# Designing a minibinder against a Nonomuraea DUF5655 protein

The target is the DUF5655 domain-containing protein from Nonomuraea, possibly just one domain of it.

Target sequence: MDSWTVERHLDGKSAEVVGLYHRFIELAEGCGPFGYAVSKSAIVLKGTRRGFAGVVPGATGLKGFFDLRREVSDRRISRCDPYTKRLFVAQWSVSSAGDLDDEFAGWLREAYAVGQGAHLQGPPLR

Starting binder: SLEELIDIVEKELDGYDEELMKDYVALMFALSDTGKVSEATLDEVGRALKSFIRSIIKAVAKERQ

The two are predicted to dock like this:
């Protein structure tokens, strides 16, 4: 069985993409502690309750997803679909450090709260 | 009621979907990247995933009736 690691995902990627990945992780670390579950498909970030985000370094930028409690709309969000009665999955892409702004960091904090189980408190969103 | 059981089961099974979710997102990106799959078709795929997940939760809830 082949083992996938963060380093394997970054292998062969440009310095710009590697830098962008590390900036994304810095934003995630700002939310609090989390674990990793790395597979071929994605680098998944896990809170105490569940995975909350995934990131896939590519040739020109990062793609990924957030588990969110609300629908979001933005040029960086290619799809935002209801997933359960409590969650949406937002699929995102970024290609520059400027894309990782305060609004993006806000979505990541919302996803982190889902990783900690915030969506399990109270009634479903709809 | 069945609806109450569905909510309980959804909470209990929360997180067991993680492997499916990441593979689903990878598939959605791959389909989009081809340039050959319309946005409307991607919407249908998303609705199908939602329906699939909800069907599993409902089936488990029915076992507990």

All structures and outcomes here are computed predictions, and none has been checked by experiment.

## 1. D14E and K50V

Problem: Binder Asp14, in helix 1, forms salt bridges with target Arg49 and Arg50, hydrogen-bonds to His119 and touches Leu120. Binder Lys50, in helix 2, rests on target Pro82 near Arg126. What do D14E and K50V do together?

Solution: Predicted binding is far weaker, and no reliable pose emerges. The longer glutamate may overshoot the aspartate's partners, or valine may fall short of target Pro82; the two effects cannot be separated.

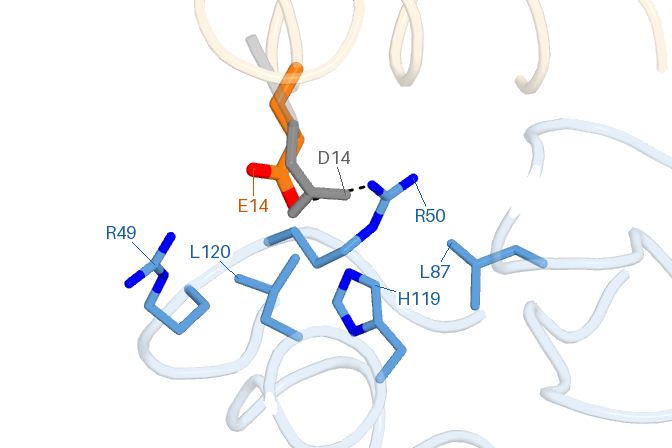
D14E near target Arg49, Arg50, His119 and Leu120, with the old side chain gray, the new one orange and target residues blue. In every panel, a dashed line is a polar contact in that particular model; the text goes by what most predictions agree on, which may be fewer bonds.

## 2. D43W

Problem: Binder Asp43, in helix 2, pairs with target Arg79 but also lies near the like-charged Asp81. How does D43W fare?

Solution: Predicted affinity falls sharply, leaving the binder's placement uncertain. Tryptophan cannot keep the salt bridge, and its bulk may not fit here.

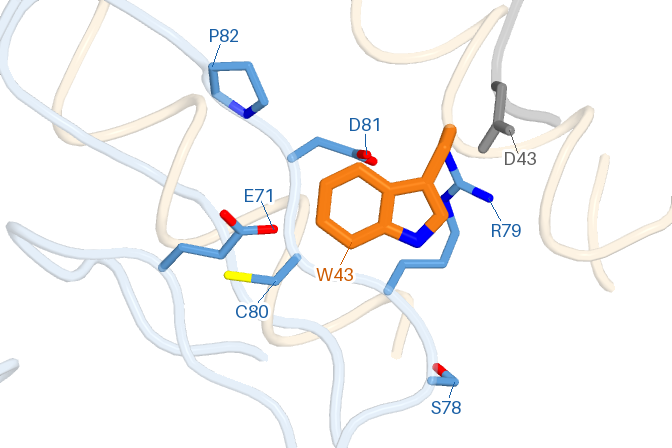
D43W, laid onto the earlier design's pose, near target Arg79, Asp81 and Pro82.

## 3. K11I and D17F

Problem: Binder Lys11 lies against target Leu120 and the similarly charged Arg86, with a backbone hydrogen bond to Arg49. Binder Asp17 forms a salt bridge with target Arg50 and a hydrogen bond with Tyr83. What follows from K11I and D17F?

Solution: Predicted binding is much stronger, and both substitutions are carried forward. Ile11 still packs against target Arg86 and Leu120, while Phe17 only grazes Tyr83 and Thr84. Binder Glu10 gains a hydrogen bond to the target's Arg86 backbone, and the binder lets go of Arg49. Removing repulsion while keeping nonpolar contact plausibly helps, though neither substitution is tested alone.

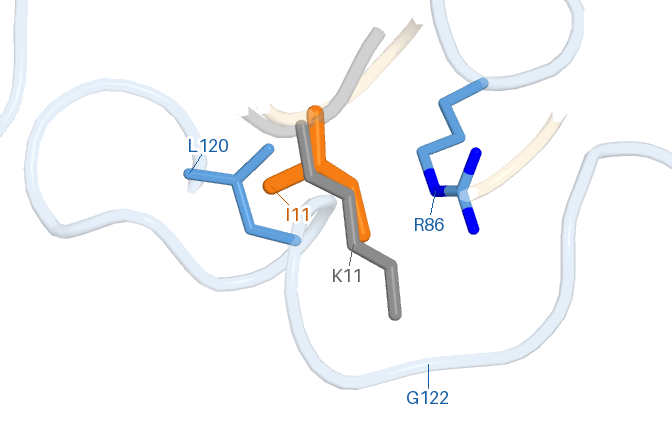
K11I beside target Arg86 and Leu120.

## 4. S32Q

Problem: Binder Ser32, late in helix 1, has no lasting contact with the target. Does S32Q change anything?

Solution: The design is superior by the score and becomes the best design so far. Gln32 hydrogen-bonds to Gln91 on a target strand, probably because the longer side chain spans a gap that serine cannot.

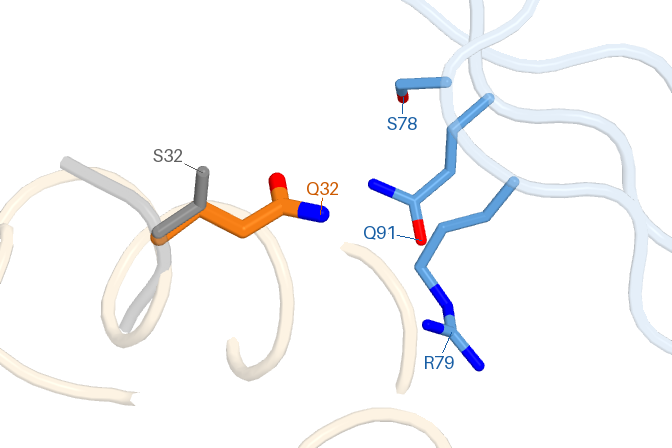
S32Q near target Arg79 and Gln91.

## 5. E10Q and D14N

Problem: Binder Glu10 forms a salt bridge with target Arg86 and hydrogen-bonds to the backbone of Lys85 and Arg86. Binder Asp14 engages target Arg50 and His119. What happens when E10Q and D14N turn both acids into amides?

Solution: Predicted affinity drops steeply, with no dependable pose. Amides preserve size but cannot form salt bridges, so charge seems important at one or both positions.

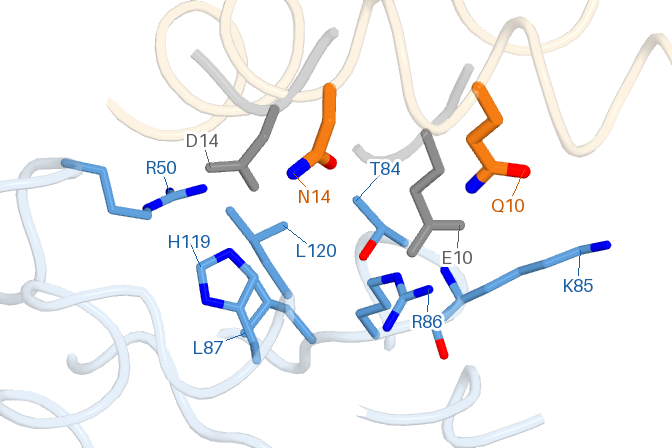
E10Q and D14N near target Arg50, Lys85, Arg86 and His119.

## 6. D7E

Problem: In the best design so far, binder Asp7 forms salt bridges with Lys85 and Arg86 in a target loop. What is the effect of D7E?

Solution: Predicted binding is weaker. Glu7 keeps target Arg86 but loses Lys85, suggesting that the shorter acid is better positioned for this loop.

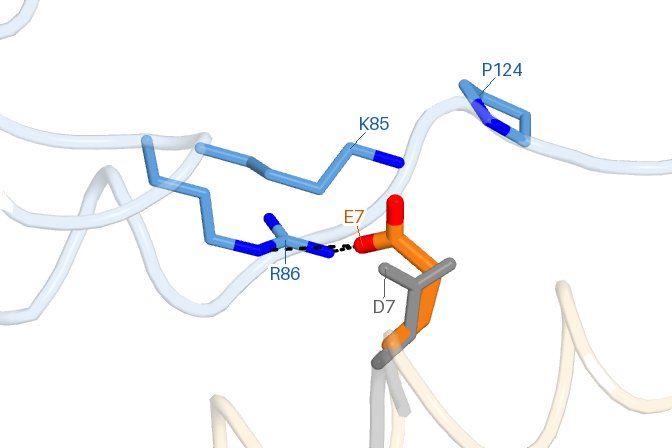
D7E beside target Lys85 and Arg86.

## 7. L42A

Problem: Binder Leu42, in helix 2, hydrogen-bonds to target Arg79 through its backbone. How does the design respond to L42A?

Solution: It is inferior by the score. Ala42 retains that bond and packs against target Arg79, but binder Met28 loses Arg79 and binder Gln32 loses target Gln91. Leucine may support the arrangement of the helices that allows those contacts.

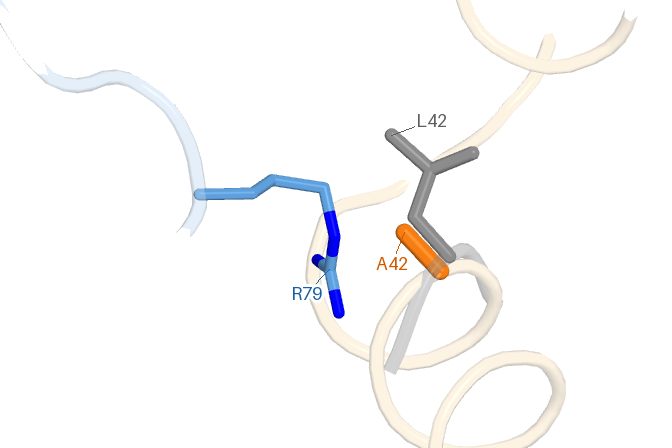
L42A beside target Arg79.

## 8. E18Y

Problem: Binder Glu18 forms a salt bridge with target Lys46, lies against Arg50 and hydrogen-bonds to the Gly51 backbone. What does E18Y bring?

Solution: Predicted affinity falls. Tyr18 rests on target Arg50 and Gly51 but makes neither polar bond. Packing alone apparently cannot replace an acid in this positive patch.

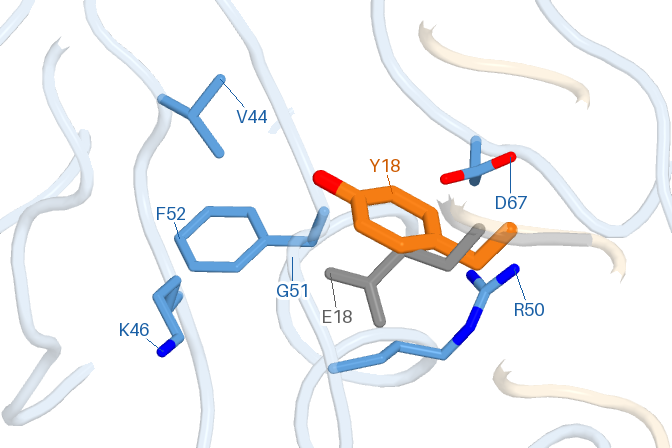
E18Y near target Lys46, Arg50 and Gly51.

## 9. K22H and Q32E

Problem: Binder Lys22 touches target Val44 close to the positive Lys46, and binder Gln32 hydrogen-bonds to target Gln91. Where do K22H and Q32E lead?

Solution: The pair gives weaker predicted binding. His22 contacts target Gly51 and Phe65 and hydrogen-bonds to Asp67, while Glu32 merely brushes Lys63, Arg79 and Gln91. Losing the hydrogen bond to target Gln91 is a plausible cost, but His22 could also contribute.

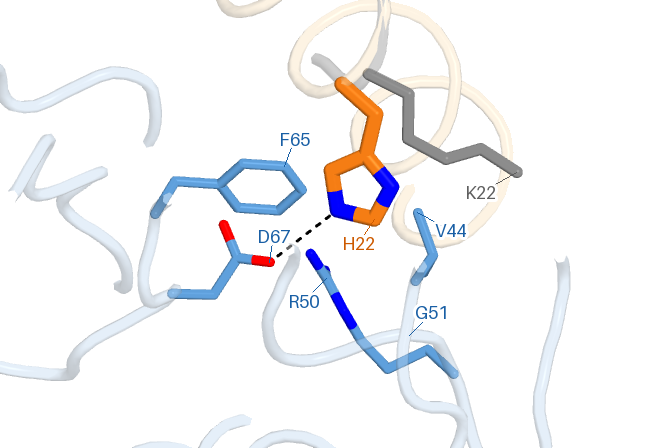
K22H among target Val44, Gly51, Phe65 and Asp67.

## 10. F17M and D33W

Problem: Binder Phe17 lightly touches target Tyr83 and Thr84, and binder Asp33 forms a salt bridge with target Lys63. What comes of F17M with D33W?

Solution: The design is far inferior by the score and has no convincing pose. Trading a salt bridge for a bulky ring may be responsible, although the loss of Phe17 could matter too.

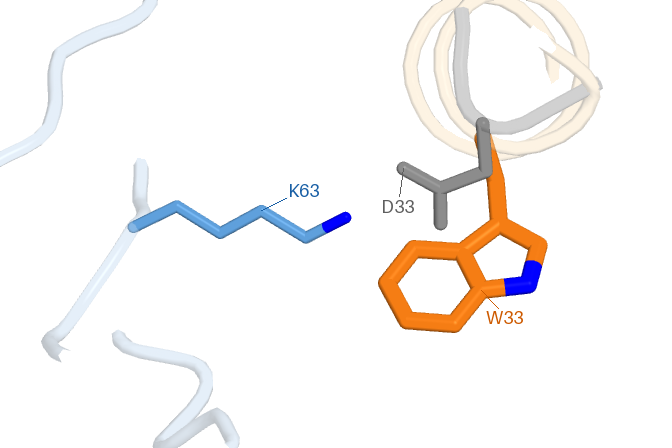
D33W, laid onto the earlier design's pose, beside target Lys63.

## 11. G46A and L49F

Problem: In helix 2 of the best design so far, Gly46 just grazes target Arg79, and Leu49 makes no persistent target contact. How do G46A and L49F perform?

Solution: Predicted affinity rises, and both substitutions are kept. Binder Ala46 packs against target Asp81 and binder Phe49 against target Tyr83, although binder Glu18 loses its salt bridge to target Lys46. The larger side chains probably fill space at the interface, and alanine also favors a helix more than glycine does. Their separate shares are unknown.

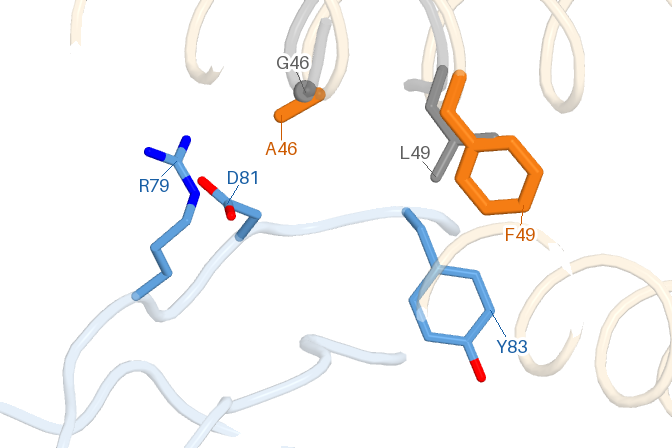
G46A and L49F near target Arg79, Asp81 and Tyr83.

## 12. M21R and S51R

Problem: Binder Met21 sits against target Phe65, Tyr83 and Val89, while binder Ser51 has no regular partner on the target. What do M21R and S51R achieve?

Solution: Predicted binding is about the same, and neither is adopted. Arg21 keeps the packing and adds a salt bridge to target Asp67 and a hydrogen bond to the Gly51 backbone. It also approaches target Arg50, whose repulsion may cancel those gains. Binder Arg51 finds no stable contact.

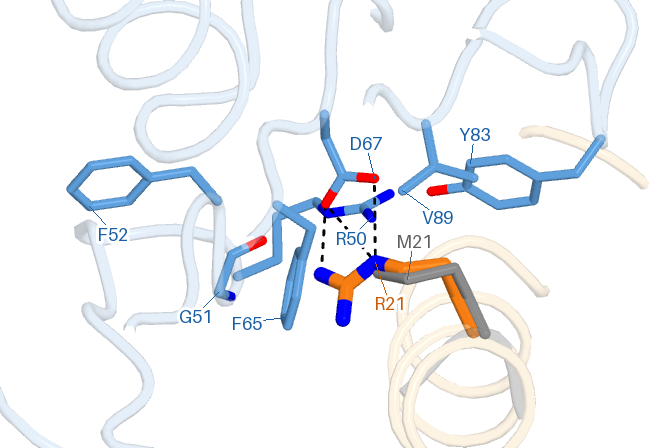
M21R among target Arg50, Phe65, Asp67, Tyr83 and Val89.

## 13. A26E

Problem: Binder Ala26, in helix 1, makes only glancing contact with target Ser41. Does A26E matter?

Solution: The design is about level by the score, so Ala26 stays. Glu26 lies against target Ser41 without forming a polar bond, which seems to add little.

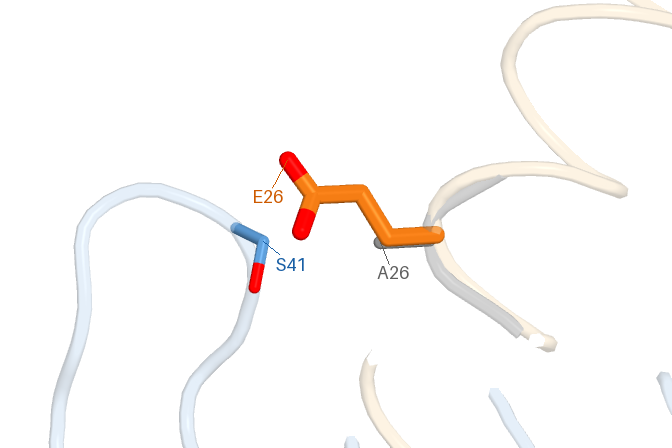
A26E beside target Ser41.

## 14. K22F

Problem: Binder Lys22 rests on Val44 in a target strand. How does K22F compare?

Solution: Predicted binding weakens. Phe22 touches both target Val44 and Phe65, so its own contacts do not explain the result. Farther away, binder Glu10 loses its packing against target Lys85 and its hydrogen bond to the Arg86 backbone, hinting that the ring shifts the helix.

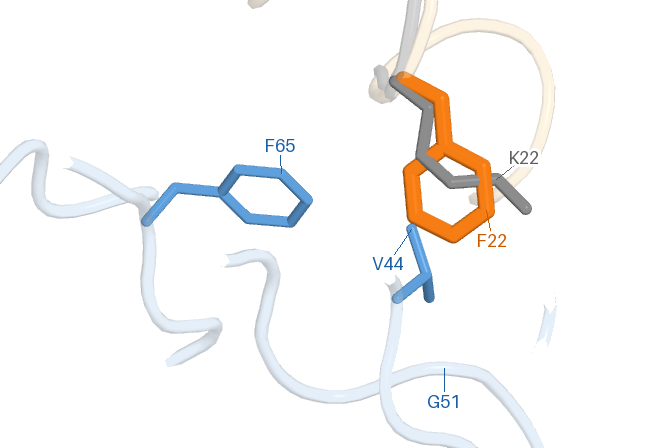
K22F near target Val44 and Phe65.

## 15. I11E and A46G

Problem: Binder Ile11 packs against target Arg86 and Leu120, and binder Ala46 against target Asp81. What results from I11E and A46G?

Solution: Predicted affinity declines. Glu11 keeps target Leu120 but leaves Arg86, forming no salt bridge despite the opposite charges. Binder Gly46 only skims target Arg79, and binder Glu10 loosens its hold on target Arg86. Lost packing at either substituted position could account for the decline.

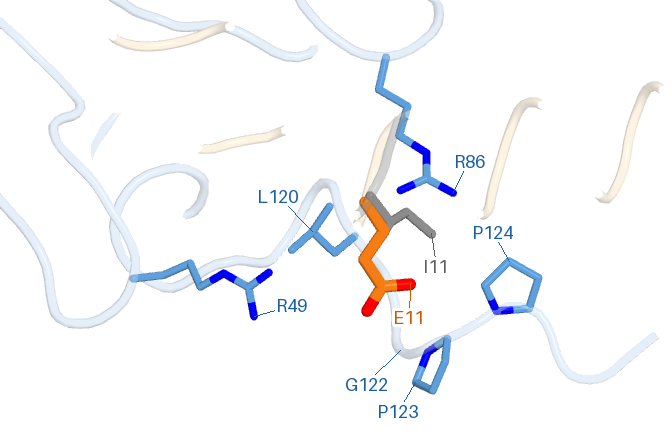
I11E near target Arg86 and Leu120.

## 16. M21R and R54D

Problem: Binder Met21 contacts target Phe65, Tyr83 and Val89, while binder Arg54 has no consistent target contact. What happens when M21R is paired with R54D?

Solution: Predicted affinity is essentially unchanged, and the pair is set aside. Arg21 again keeps the packing and pairs with target Asp67 while lying near Arg50. Binder Asp54 scarcely reaches target Lys85, and binder Glu10 loses its salt bridge to target Arg86. Gains and losses may balance.

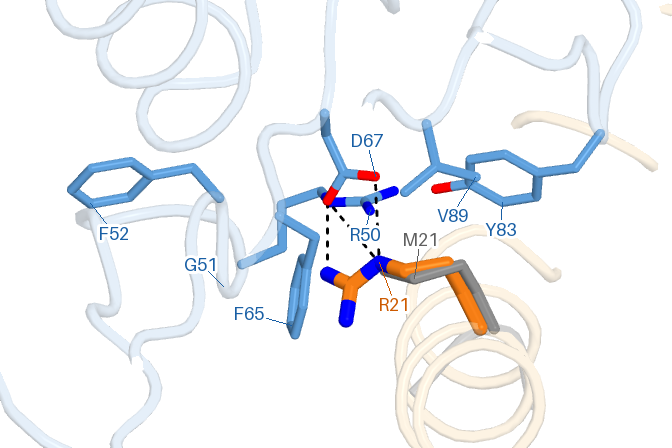
M21R near target Arg50, Phe65, Asp67 and Tyr83.

## 17. D23Q

Problem: In the best design so far, binder Asp23 makes no sustained contact with the target. What does D23Q do?

Solution: Predicted binding holds about steady, and Asp23 is retained. Gln23 does not engage the target either, which probably explains the indifference.

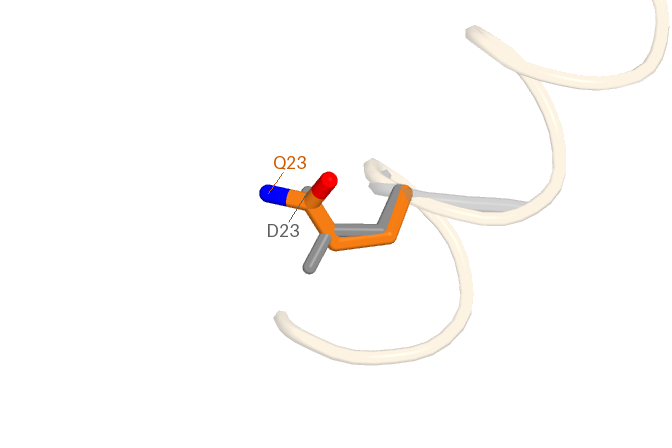
D23Q, with no target residue close enough to be drawn.

## What this target wants from a binder

The best design overall is design 11, carrying K11I, D17F, S32Q, G46A and L49F. Its modelled interface is confident, and its predicted binding is far stronger than that of the starting design.

Final binder: SLEELIDIVEIELDGYFEELMKDYVALMFALQDTGKVSEATLDEVARAFKSFIRSIIKAVAKERQ

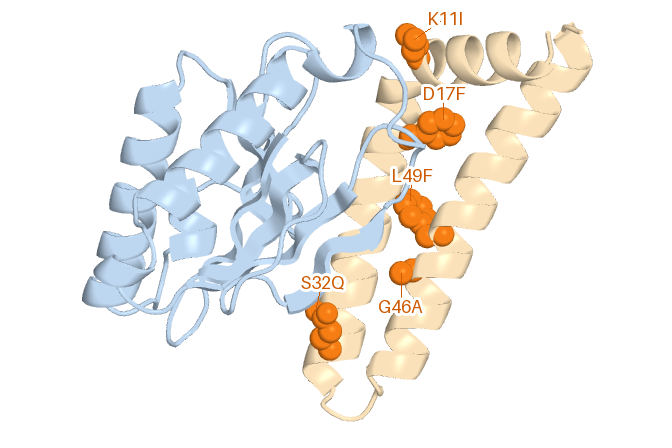
The whole final complex, with the target pale blue, the binder pale orange and side chains that differ from the start shown as orange spheres.

The predictions favor acids facing the target's positive residues. Binder Asp7 and Glu10 meet target Arg86, while binder Asp14 and Glu18 lie at target Arg50, with Asp14 also bonding to His119. Binder Asp33 pairs with target Lys63, and binder Glu39 and Asp43 with target Arg79. Length appears to count as well as charge, since aspartate outperforms glutamate at position 7.

Between these polar contacts, the predictions favor close, largely nonpolar packing. Binder Ile11 rests on target Arg86 and Leu120, binder Met21 and Val25 on target Phe65 and Val89, and binder Ala46 and Phe49 on target Asp81 and Tyr83, respectively. Phe17 accompanies Ile11 in the largest gain, though its role is unclear. Binder position 32 suits a glutamine that can reach target Gln91, and position 42 prefers leucine to alanine.

The predictions argue against neutralizing the acids at binder positions 10 and 14 together, and against aromatic rings at 18, 22 and 43. Changes at position 14 and tryptophan at 33 also warrant caution, although each appears only alongside another substitution. The substitutions tried at 21, 23, 26, 51 and 54 make little difference to predicted binding, so an added contact need not mean a better design.